Side-chain replacements in a nanobody against a Flavobacteriaceae HD domain-containing protein

The starting design is a 118-residue nanobody that sits against a helical surface of its target, an HD domain-containing protein from Flavobacteriaceae, using CDR3, CDR2 and part of its framework. All structures and changes in binding described here come from computation, not experiment. Residues are numbered sequentially along each chain, not by an antibody scheme.

Target sequence: METIIRKTKIHCIGLLLRSRCGSLPFHNVGHTVEVYENVLKIGMYGGRNLEDLEPVLLAALFHDTGYTTVFKGHEDMSVIEANHFLAANKYPVPQTVSVIGCINATKMPQQPKMPLENIICDADLFHLGTGSFWKKNNMLRTELAKFQGLNYSISDWNTLNIKFLENHRFCTSYGVDILEPVKQEHLKELKSNREKIQHP

Starting nanobody: QVQLQESGGGLVQAGGSLRLSCAGSGRTLSGFLMAWFRQAPGKEREFVSSISPSGSDIVYRDSVKGRFTIARDNAANAVYLQMNSLKPEDTAVYYCAAVDIDRMRQYWGQGTQVTVSS

Predicted complex (target, then binder):
Amino acid sequence: METIIRKTKIHCIGLLLRSRCGSLPFHNVGHTVEVYENVLKIGMYGGRNLEDLEPVLLAALFHDTGYTTVFKGHEDMSVIEANHFLAANKYPVPQTVSVIGCINATKMPQQPKMPLENIICDADLFHLGTGSFWKKNNMLRTELAKFQGLNYSISDWNTLNIKFLENHRFCTSYGVDILEPVKQEHLKELKSNREKIQHP
Amino acid sequence: QVQLQESGGGLVQAGGSLRLSCAGSGRTLSGFLMAWFRQAPGKEREFVSSISPSGSDIVYRDSVKGRFTIARDNAANAVYLQMNSLKPEDTAVYYCAAVDIDRMRQYWGQGTQVTVSS
């Protein structure tokens, strides 16, 4: 007998792999896997077990499935995928509401209202507070240019990222304790790069 | 650790058939989602077909539906792609991919060349 988590992994990973998300630089299968693993890290640091985390683990698997069909508004399409799949598997309605709330919380700008929503928001932006920031940041710039026609100069991209990091705040204890210090180092480096661009 | 080895590629005339095989070693493939991808020169890699761990969910790229058939043989630890009614646009390197669902890890073969002459 398969668990709902395993059924959802097969469904969502299969959808992503078969679509353009199998080859997108940033919003790919690897990103969904990382968000799932980051939910576990963040949630367990905060004292939650697997049963407590089940709705937000499901949300992590679904949250970018809308990218298979649209770029703008992908979270709404992800909600549709989650509703259909969970209803077909007779997942309880109260927990389904929690899954949907977590998916919606990943919309930018992030405004989580519930503890599990805090977890997925920090999990989705985990890279801001890690050594992979620069690699993933470049992947996102490449994806915007190649797949959405959004071309930013180095100067504009730098300015946009400074503004984004200044306005962003991690919401969980893991985010505040572990990720925020590293994010601040990246922000300092972005500001240093802005000075080099302006005063070569 | 999983290793995947594709075989069965080659040169075939348009309208012909080929059967690709993907043999797994190191671990059984029975719990894996298996897929075929292809990449033509100068193009991005594209999805061709997938089969779920149980074999109950099979998906094809629209352009190969009715021509290609994916199958798994867990006793042989292998996955196959039967390609019929081949067209020059099917010319590509074909890659086998395996996804360990429980660990969410992807494994890729080195590819086998399929060339369809007009």
């Amino acid at each position: 007998m398969e668990t709902i988590i395993r059924k959802t992994k097969i469904h969502c990973i299969g959808l992503l792999l078969r679509s353009r998300c199998g080859s997108l630089p940033f919003h790919n299968v690897g990103h969904t896997v990382e968000v799932y693993e980051n939910v576990l890290k963040i949630g367990m640091y905060g004292g939650r077990n697997l049963e407590d985390l089940e709705p937000v683990l499901l949300a992590a698997l679904f949250h970018d499935t809308g990218y298979t069909t649209v770029f703008k508004g992908h979270e709404d399409m992800s909600v549709i995928e989650a509703n259909h799949f969970l209803a077909a598997n007779k997942y309880p309605v109260p927990q389904t509401v929690s899954v949907i709330g977590c998916i919606n919380a990943t919309k930018m700008p992030q405004q989580p209202k519930m503890p599990l929503e805090n977890i997925i928001c920090d999990a989705d932006l985990f890279h801001l507070g890690t050594g992979s920031f620069w690699k993933k940041n470049n992947m996102l710039r490449t994806e915007l240019a190649k797949f959405q026609g959004l071309n930013y100069s180095i100067s504009d991209w730098n300015t946009l990222n400074i503004k984004f990091l200044e306005n962003h705040r991690f919401c969980t204890s893991y985010g505040v304790d572990i990720l925020e210090p590293v994010k601040q180092e990246h922000l300092k480096e972005l500001k240093s790069n802005r000075e080099k661009i302006q005063h070569p | 650790q999983v290793q995947l080895q594709e075989s069965g590629g080659g040169l075939v005339q348009a309208g012909g058939s080929l059967r690709l095989s993907c043999a797994g070693s190191g671990r059984t493939l029975s719990g894996f989602l298996m897929a075929w991808f292809r990449q033509a020169p100068g193009k991005e890699r594209e999805f061709v077909s997938s089969i779920s761990p149980s074999g109950s969910d099979i998906v094809y790229r629209d352009s190969v539906k009715g021509r290609f058939t994916i199958a798994r043989d867990n006793a042989a630890n292998a996955v196959y792609l039967q390609m019929n009614s081949l067209k020059p646009e099917d010319t590509a390197v074909y890659y086998c991919a395996a996804v360990d669902i429980d660990r969410m890890r992807q494994y890729w073969g080195q590819g086998t060349q399929v060339t369809v002459s007009s």

In CDR3, I101 lies against target K9 and I10, and M104 against target K9, I13, V33 and Y36. Binder D102 forms a salt bridge with target R6 and a backbone hydrogen bond to K9, while binder R105 pairs with target E37. From CDR2, P53 meets target I10 and V59 meets R18, and framework F37 and F47 rest on target L17 and R18, respectively. Each candidate is made from, and compared with, the best design so far, called the parent. Replacements are always in the binder.

The first candidate combines L33→V, S50→A and M104→V. L33 grazes target I10, G14 and L17, S50 grazes R18, and M104 has the broad contact just described. The result is a large predicted loss, and the candidate cannot be placed reliably on the target. Shortening the methionine may cost it its reach, although the other replacements could also be responsible.

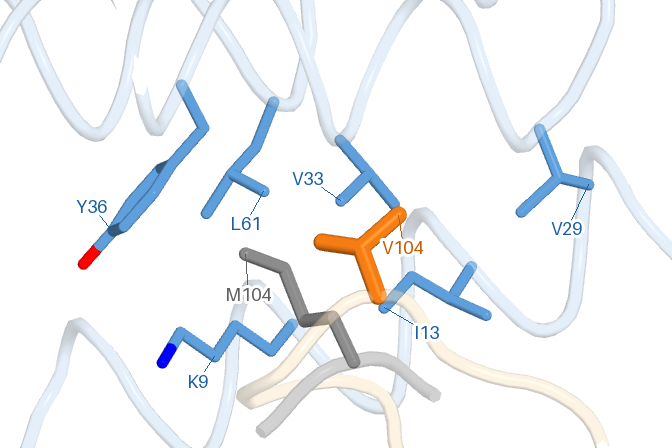
M104→V, laid onto the earlier design's pose near target K9, I13, V33 and Y36, with the old side chain gray, the new one orange and target residues blue. Each close-up shows one of several predicted models, with close polar atoms joined by dashes; a bond that most other predictions lack is treated as absent in the text.

Next come D57→E, at a CDR2 position with no lasting target contact, and Q106→L, where the glutamine brushes target L17 and V29. The pair is predicted to strengthen binding greatly and becomes the parent. E57 still has no lasting contact, and L106 skims target G30. Elsewhere, binder F37 gains target G22, binder R45 and I101 make backbone hydrogen bonds to S23 and K9, respectively, and the R105 salt bridge drops out. Leucine may suit this nonpolar patch better than glutamine, but neither replacement is tested alone.

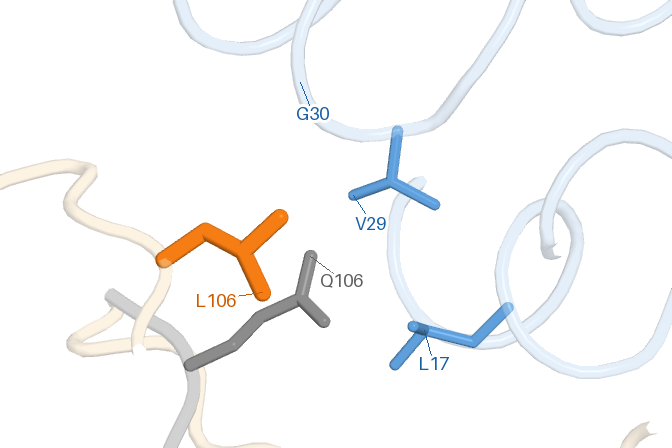
Q106→L beside target L17, V29 and G30.

I101→G removes a side chain that lies on target K9 and I10, at a residue whose backbone bonds to K9. It is computed to be highly unfavorable, leaving no dependable pose. Glycine probably gives up nonpolar contact and loosens the loop that presents the hydrogen bond.

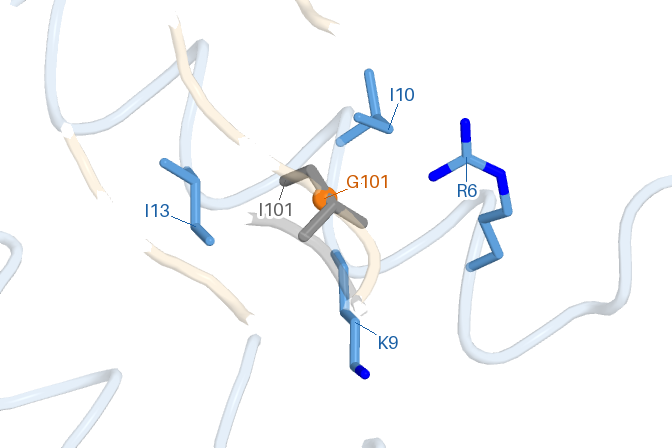
I101→G with target R6, K9, I10 and I13.

M104→D changes the residue nestled among target K9, V33, Y36 and E37. This candidate badly underperforms in silico, and its position on the target is uncertain. A short, charged side chain is likely a poor match for a largely nonpolar site with an acid at its edge.

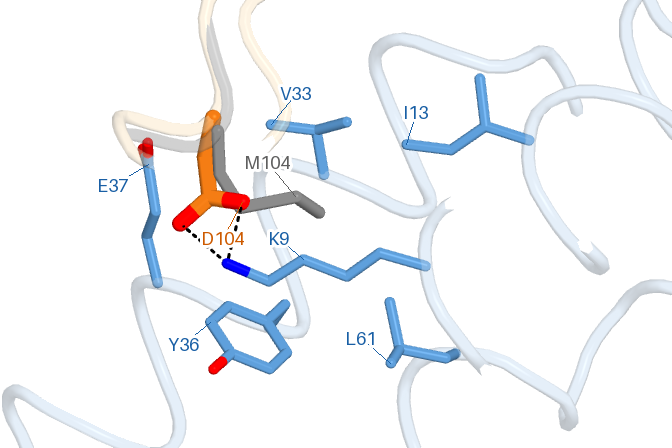
M104→D among target K9, I13, V33, Y36 and E37.

L33→T alters the CDR1 leucine that lightly touches target I10, I13, G14 and L17. It is predicted to destabilize the complex severely, and no clear binding arrangement emerges. Light as the contacts are, this nonpolar helix face seems to need more hydrocarbon than a small, polar threonine offers.

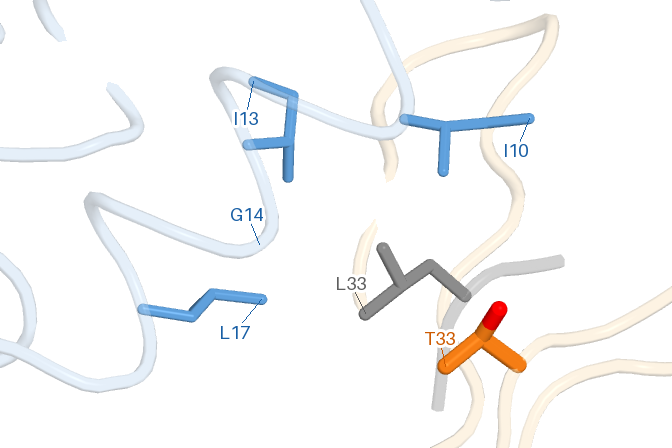
L33→T facing target I10, I13, G14 and L17.

V59→L lengthens the CDR2 side chain that rests on target R18. The predicted loss is large. Leucine still rests on R18, so the contacts do not explain the result.

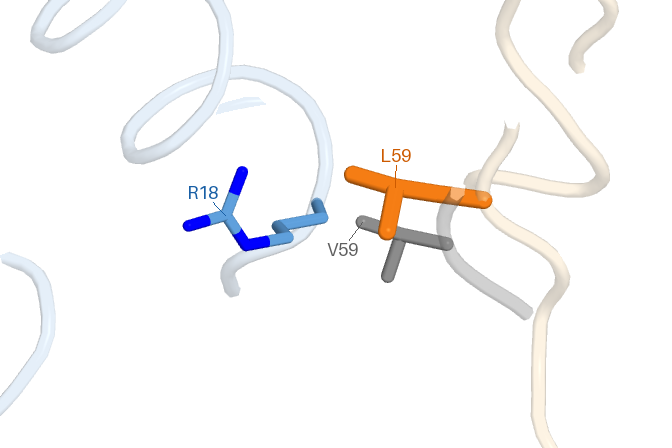
V59→L next to target R18.

I101→L and M104→S together change the residue on target K9 and I10 and the one reaching V33, Y36 and E37. The combination is predicted to weaken binding sharply and yields no trustworthy pose. Serine gives up most of methionine's nonpolar surface, making it the likelier cause, though it is not isolated.

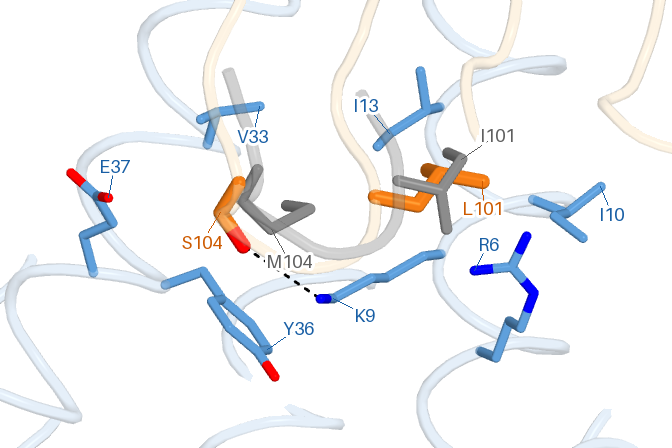
M104→S and I101→L near target K9, I10, V33 and Y36.

Another candidate carries P53→A, D102→E and R103→K. In the parent, P53 contacts target I10, D102 pairs with R6, and R103 just reaches E37. The set is computed to be strongly unfavorable, with no settled placement. Both charges are preserved, so side-chain geometry or the loss of proline's rigidity may matter.

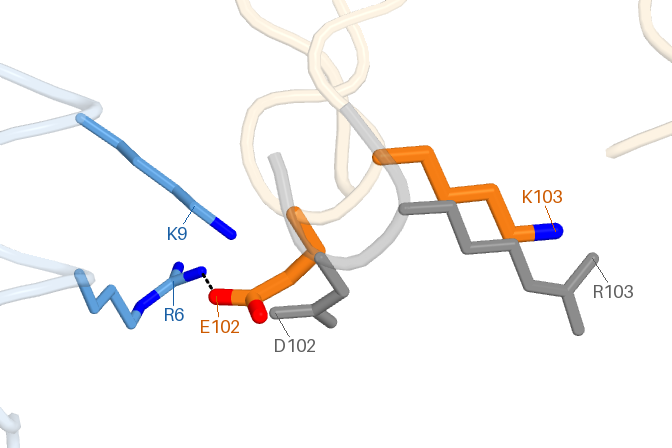
D102→E and R103→K with target R6 and K9.

L33→I rearranges the branching of the side chain that skims target I10, I13, G14 and L17. It gives a clear predicted gain and is carried into the new parent. I33 now sits firmly against target I13. Isoleucine keeps leucine's size and nonpolar character, and its shape apparently fits this helix better.

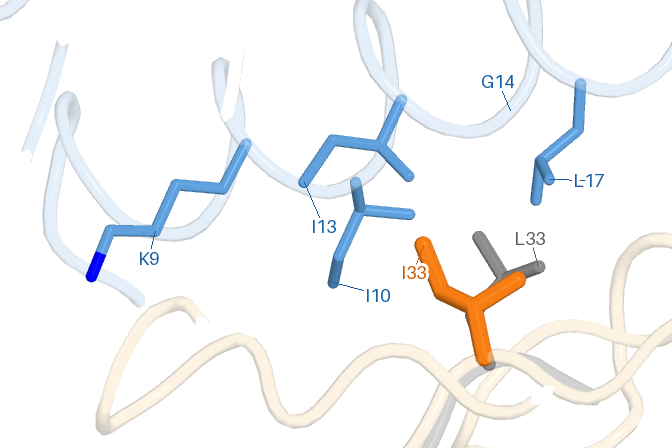
L33→I facing target I10, I13, G14 and L17.

I33→H and P53→V replace the residues lying on target I13 and I10, respectively. The candidate falls far below the parent in silico and lacks a reliable pose. A polar ring may fit poorly against I13, and valine may reshape CDR2, but the effects cannot be separated.

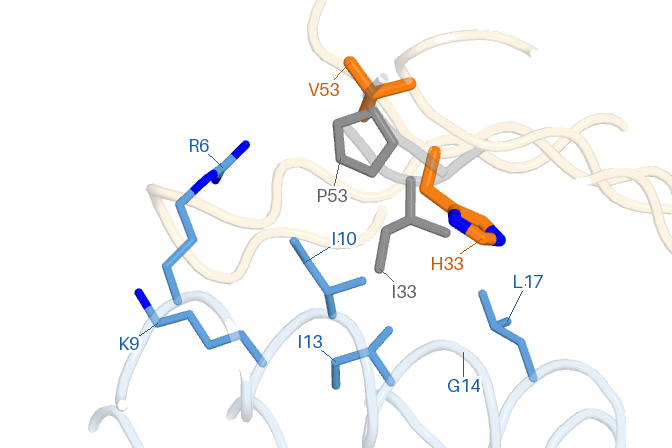
I33→H and P53→V near target I10, I13 and L17.

S52→N enlarges a CDR2 residue that has no consistent target contact. Predicted binding is essentially unchanged, and the parent stays. N52 brushes target I10, while binder M104 loses a contact it makes with I13 in this parent. The position seems peripheral enough to take either polar residue.

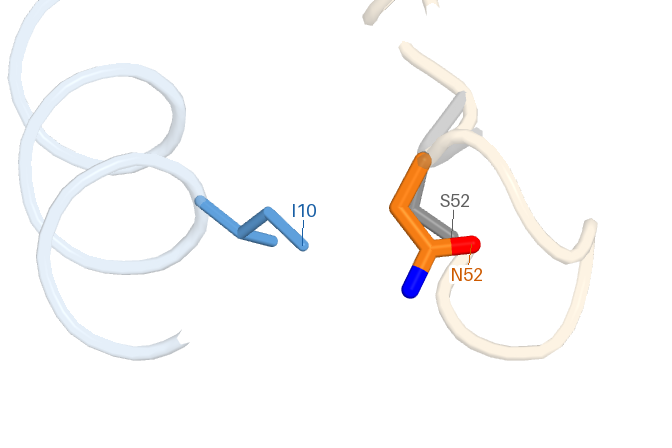
S52→N beside target I10.

P53→K, V99→T and R103→L arrive together. P53 lies on target I10, V99 lies on I13, and R103 grazes E37. A large predicted loss follows, with no well-defined complex. Putting a charge and a hydroxyl beside the target's isoleucines is a plausible cause, though no single replacement can be blamed.

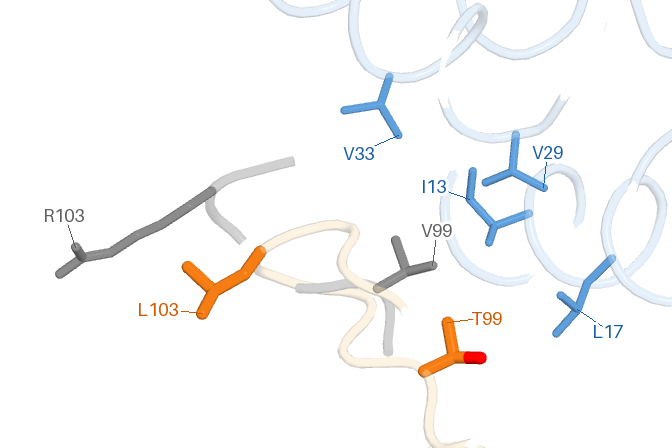
V99→T and R103→L with target I13, L17, V29 and V33.

G31→N, I101→L and R105→K span CDR1 and CDR3. G31 makes no steady contact, I101 lies along target R6, K9 and I10, and R105 again pairs with E37 in this parent. The candidate plainly outperforms in silico, so all three replacements are kept. N31 hydrogen-bonds to target R6, L101 retains the K9 backbone bond and the I10 contact, and K105 only brushes V33. The salt bridges from positions 102 and 105 disappear, and P53 loosens from I10. The new hydrogen bond may help, but the credit belongs to the set. Leucine's acceptance here also points toward M104→S as the cause of the earlier paired loss.

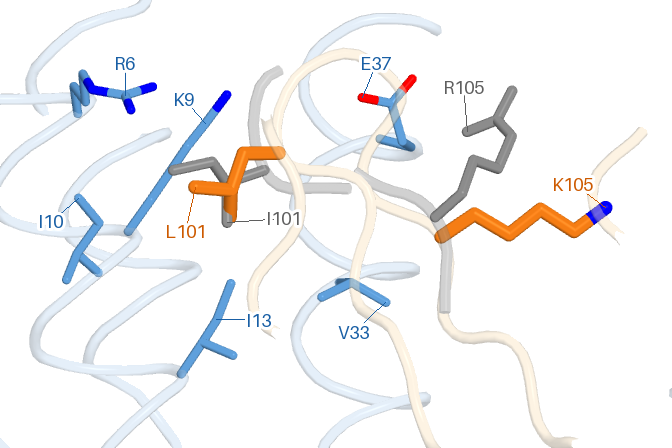
I101→L and R105→K near target R6, K9, I10, V33 and E37.

N31→D, A35→P and P53→N change the hydrogen-bond partner of target R6, an alanine grazing L17, and a proline now only grazing R6 and I10. They are predicted to destabilize the complex substantially. Yet D31 and binder D102 both form salt bridges with R6, and P35 presses on L17, while N53 brushes only R6. The added contacts do not account for the loss; proline at 35 may disturb the nanobody's own β-strand.

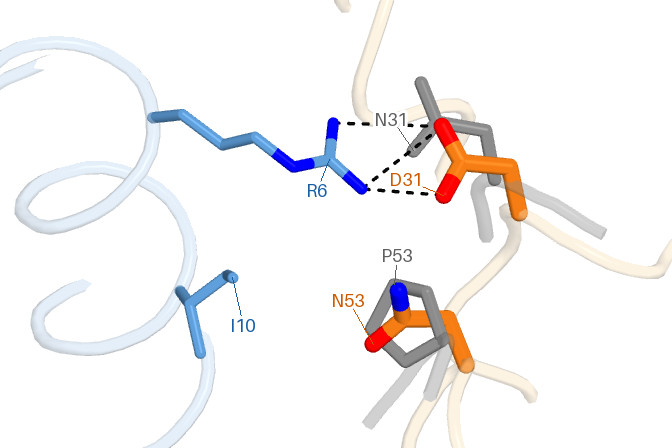
N31→D and P53→N with target R6 and I10.

L101→A, M104→L and L106→A alter the CDR3 residues that cover target I10, the site around V33 and Y36, and G30, respectively. This is computed to be very unfavorable, and the pose becomes uncertain. The alanines remove much nonpolar surface, so the result says little about leucine at 104 by itself.

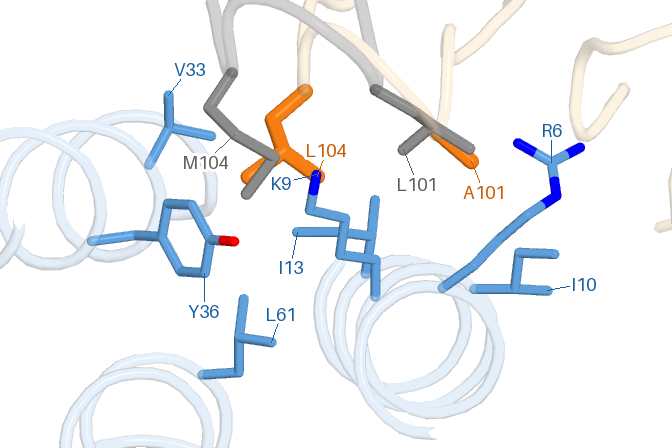
M104→L and L101→A among target K9, I10, I13, V33 and Y36.

L106→I changes the residue that now lies snugly on target G30. There is no appreciable predicted gain or loss, and leucine is retained. Isoleucine contacts the neighboring V29 instead, suggesting that this patch accepts either shape.

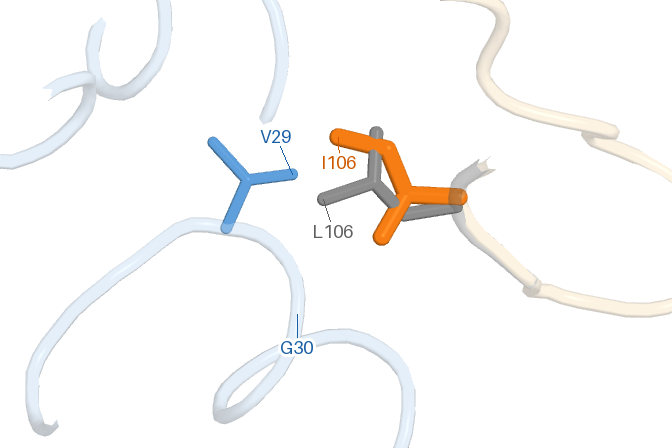
L106→I beside target V29 and G30.

R103→Y puts an aromatic ring in place of an arginine that only grazes target E37. The candidate performs about level with the parent in silico and is not adopted. Tyrosine grazes E37 too, so the charge here probably contributes little.

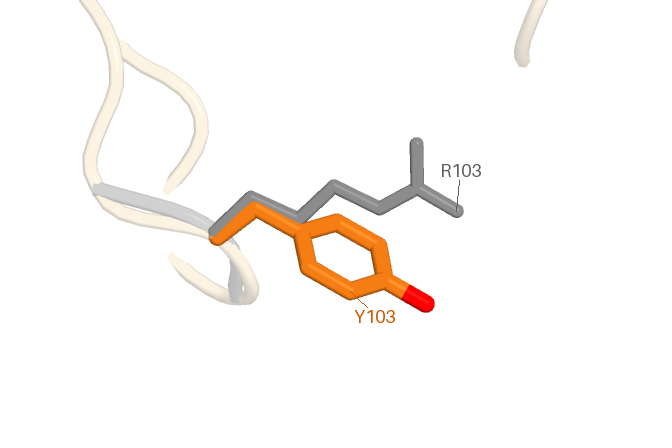
R103→Y, with no target residue close enough to be drawn.

I33→D, E57→P and V59→A replace the isoleucine on target I13 and residues now lightly touching I10 and R18, respectively. They are predicted to weaken binding greatly. D33 lies against I13 and L17, P57 has no steady contact, and A59 meets R18. Binder V99 gains target L17, and binder L101 shifts from I10 to I13. Burying a carboxylate against nonpolar residues is a likely cost, consistent with the threonine result, although the other replacements may contribute.

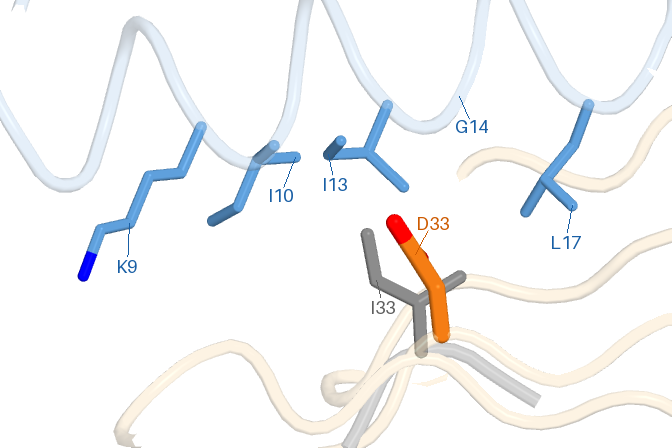
I33→D facing target I10, I13, G14 and L17.

The best design overall carries G31→N, L33→I, D57→E, I101→L, R105→K and Q106→L. It far outperforms the starting design in silico, and its interface is predicted with confidence.

Final nanobody: QVQLQESGGGLVQAGGSLRLSCAGSGRTLSNFIMAWFRQAPGKEREFVSSISPSGSEIVYRDSVKGRFTIARDNAANAVYLQMNSLKPEDTAVYYCAAVDLDRMKLYWGQGTQVTVSS

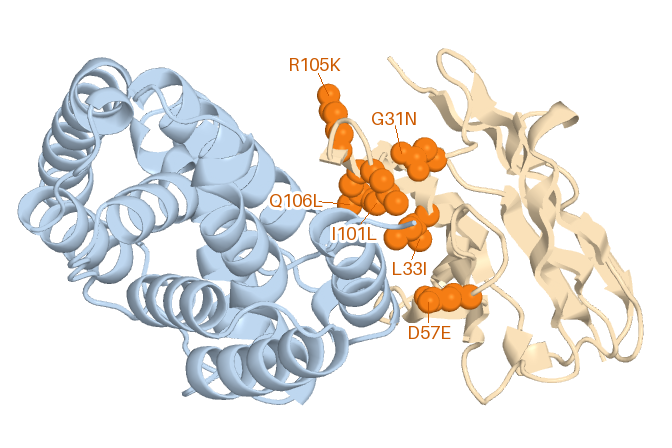
The whole final complex, with the target pale blue, the binder pale orange and side chains that differ from the start as orange spheres.

The predictions favor a binder that covers the target's helical I10, I13 and L17 face with well-fitted nonpolar side chains. That means isoleucine at 33 and valine at 99 against I13, and leucine or isoleucine at 101 on I10, with its backbone bonded to K9. They favor keeping methionine at 104, reaching among target K9, I13, V33, Y36 and E37, and leucine or isoleucine at 106 near V29 and G30. Asparagine at 31 supplies a hydrogen bond to target R6. The framework, never varied, also carries the modelled interface: F37 and F47 cover target L17, G22 and R18, R45 bonds to G22 and S23, and E44 lies against F147 and pairs with K146.

Positions 52 and 103 tolerate the single replacements tried, and the salt bridges to target R6 and E37 appear dispensable. The predictions argue against small polar or charged residues at 33 and 104, glycine at 101 and leucine at 59. Replacing P53 also calls for caution, since every candidate that does so shows a large predicted loss, though always alongside other replacements.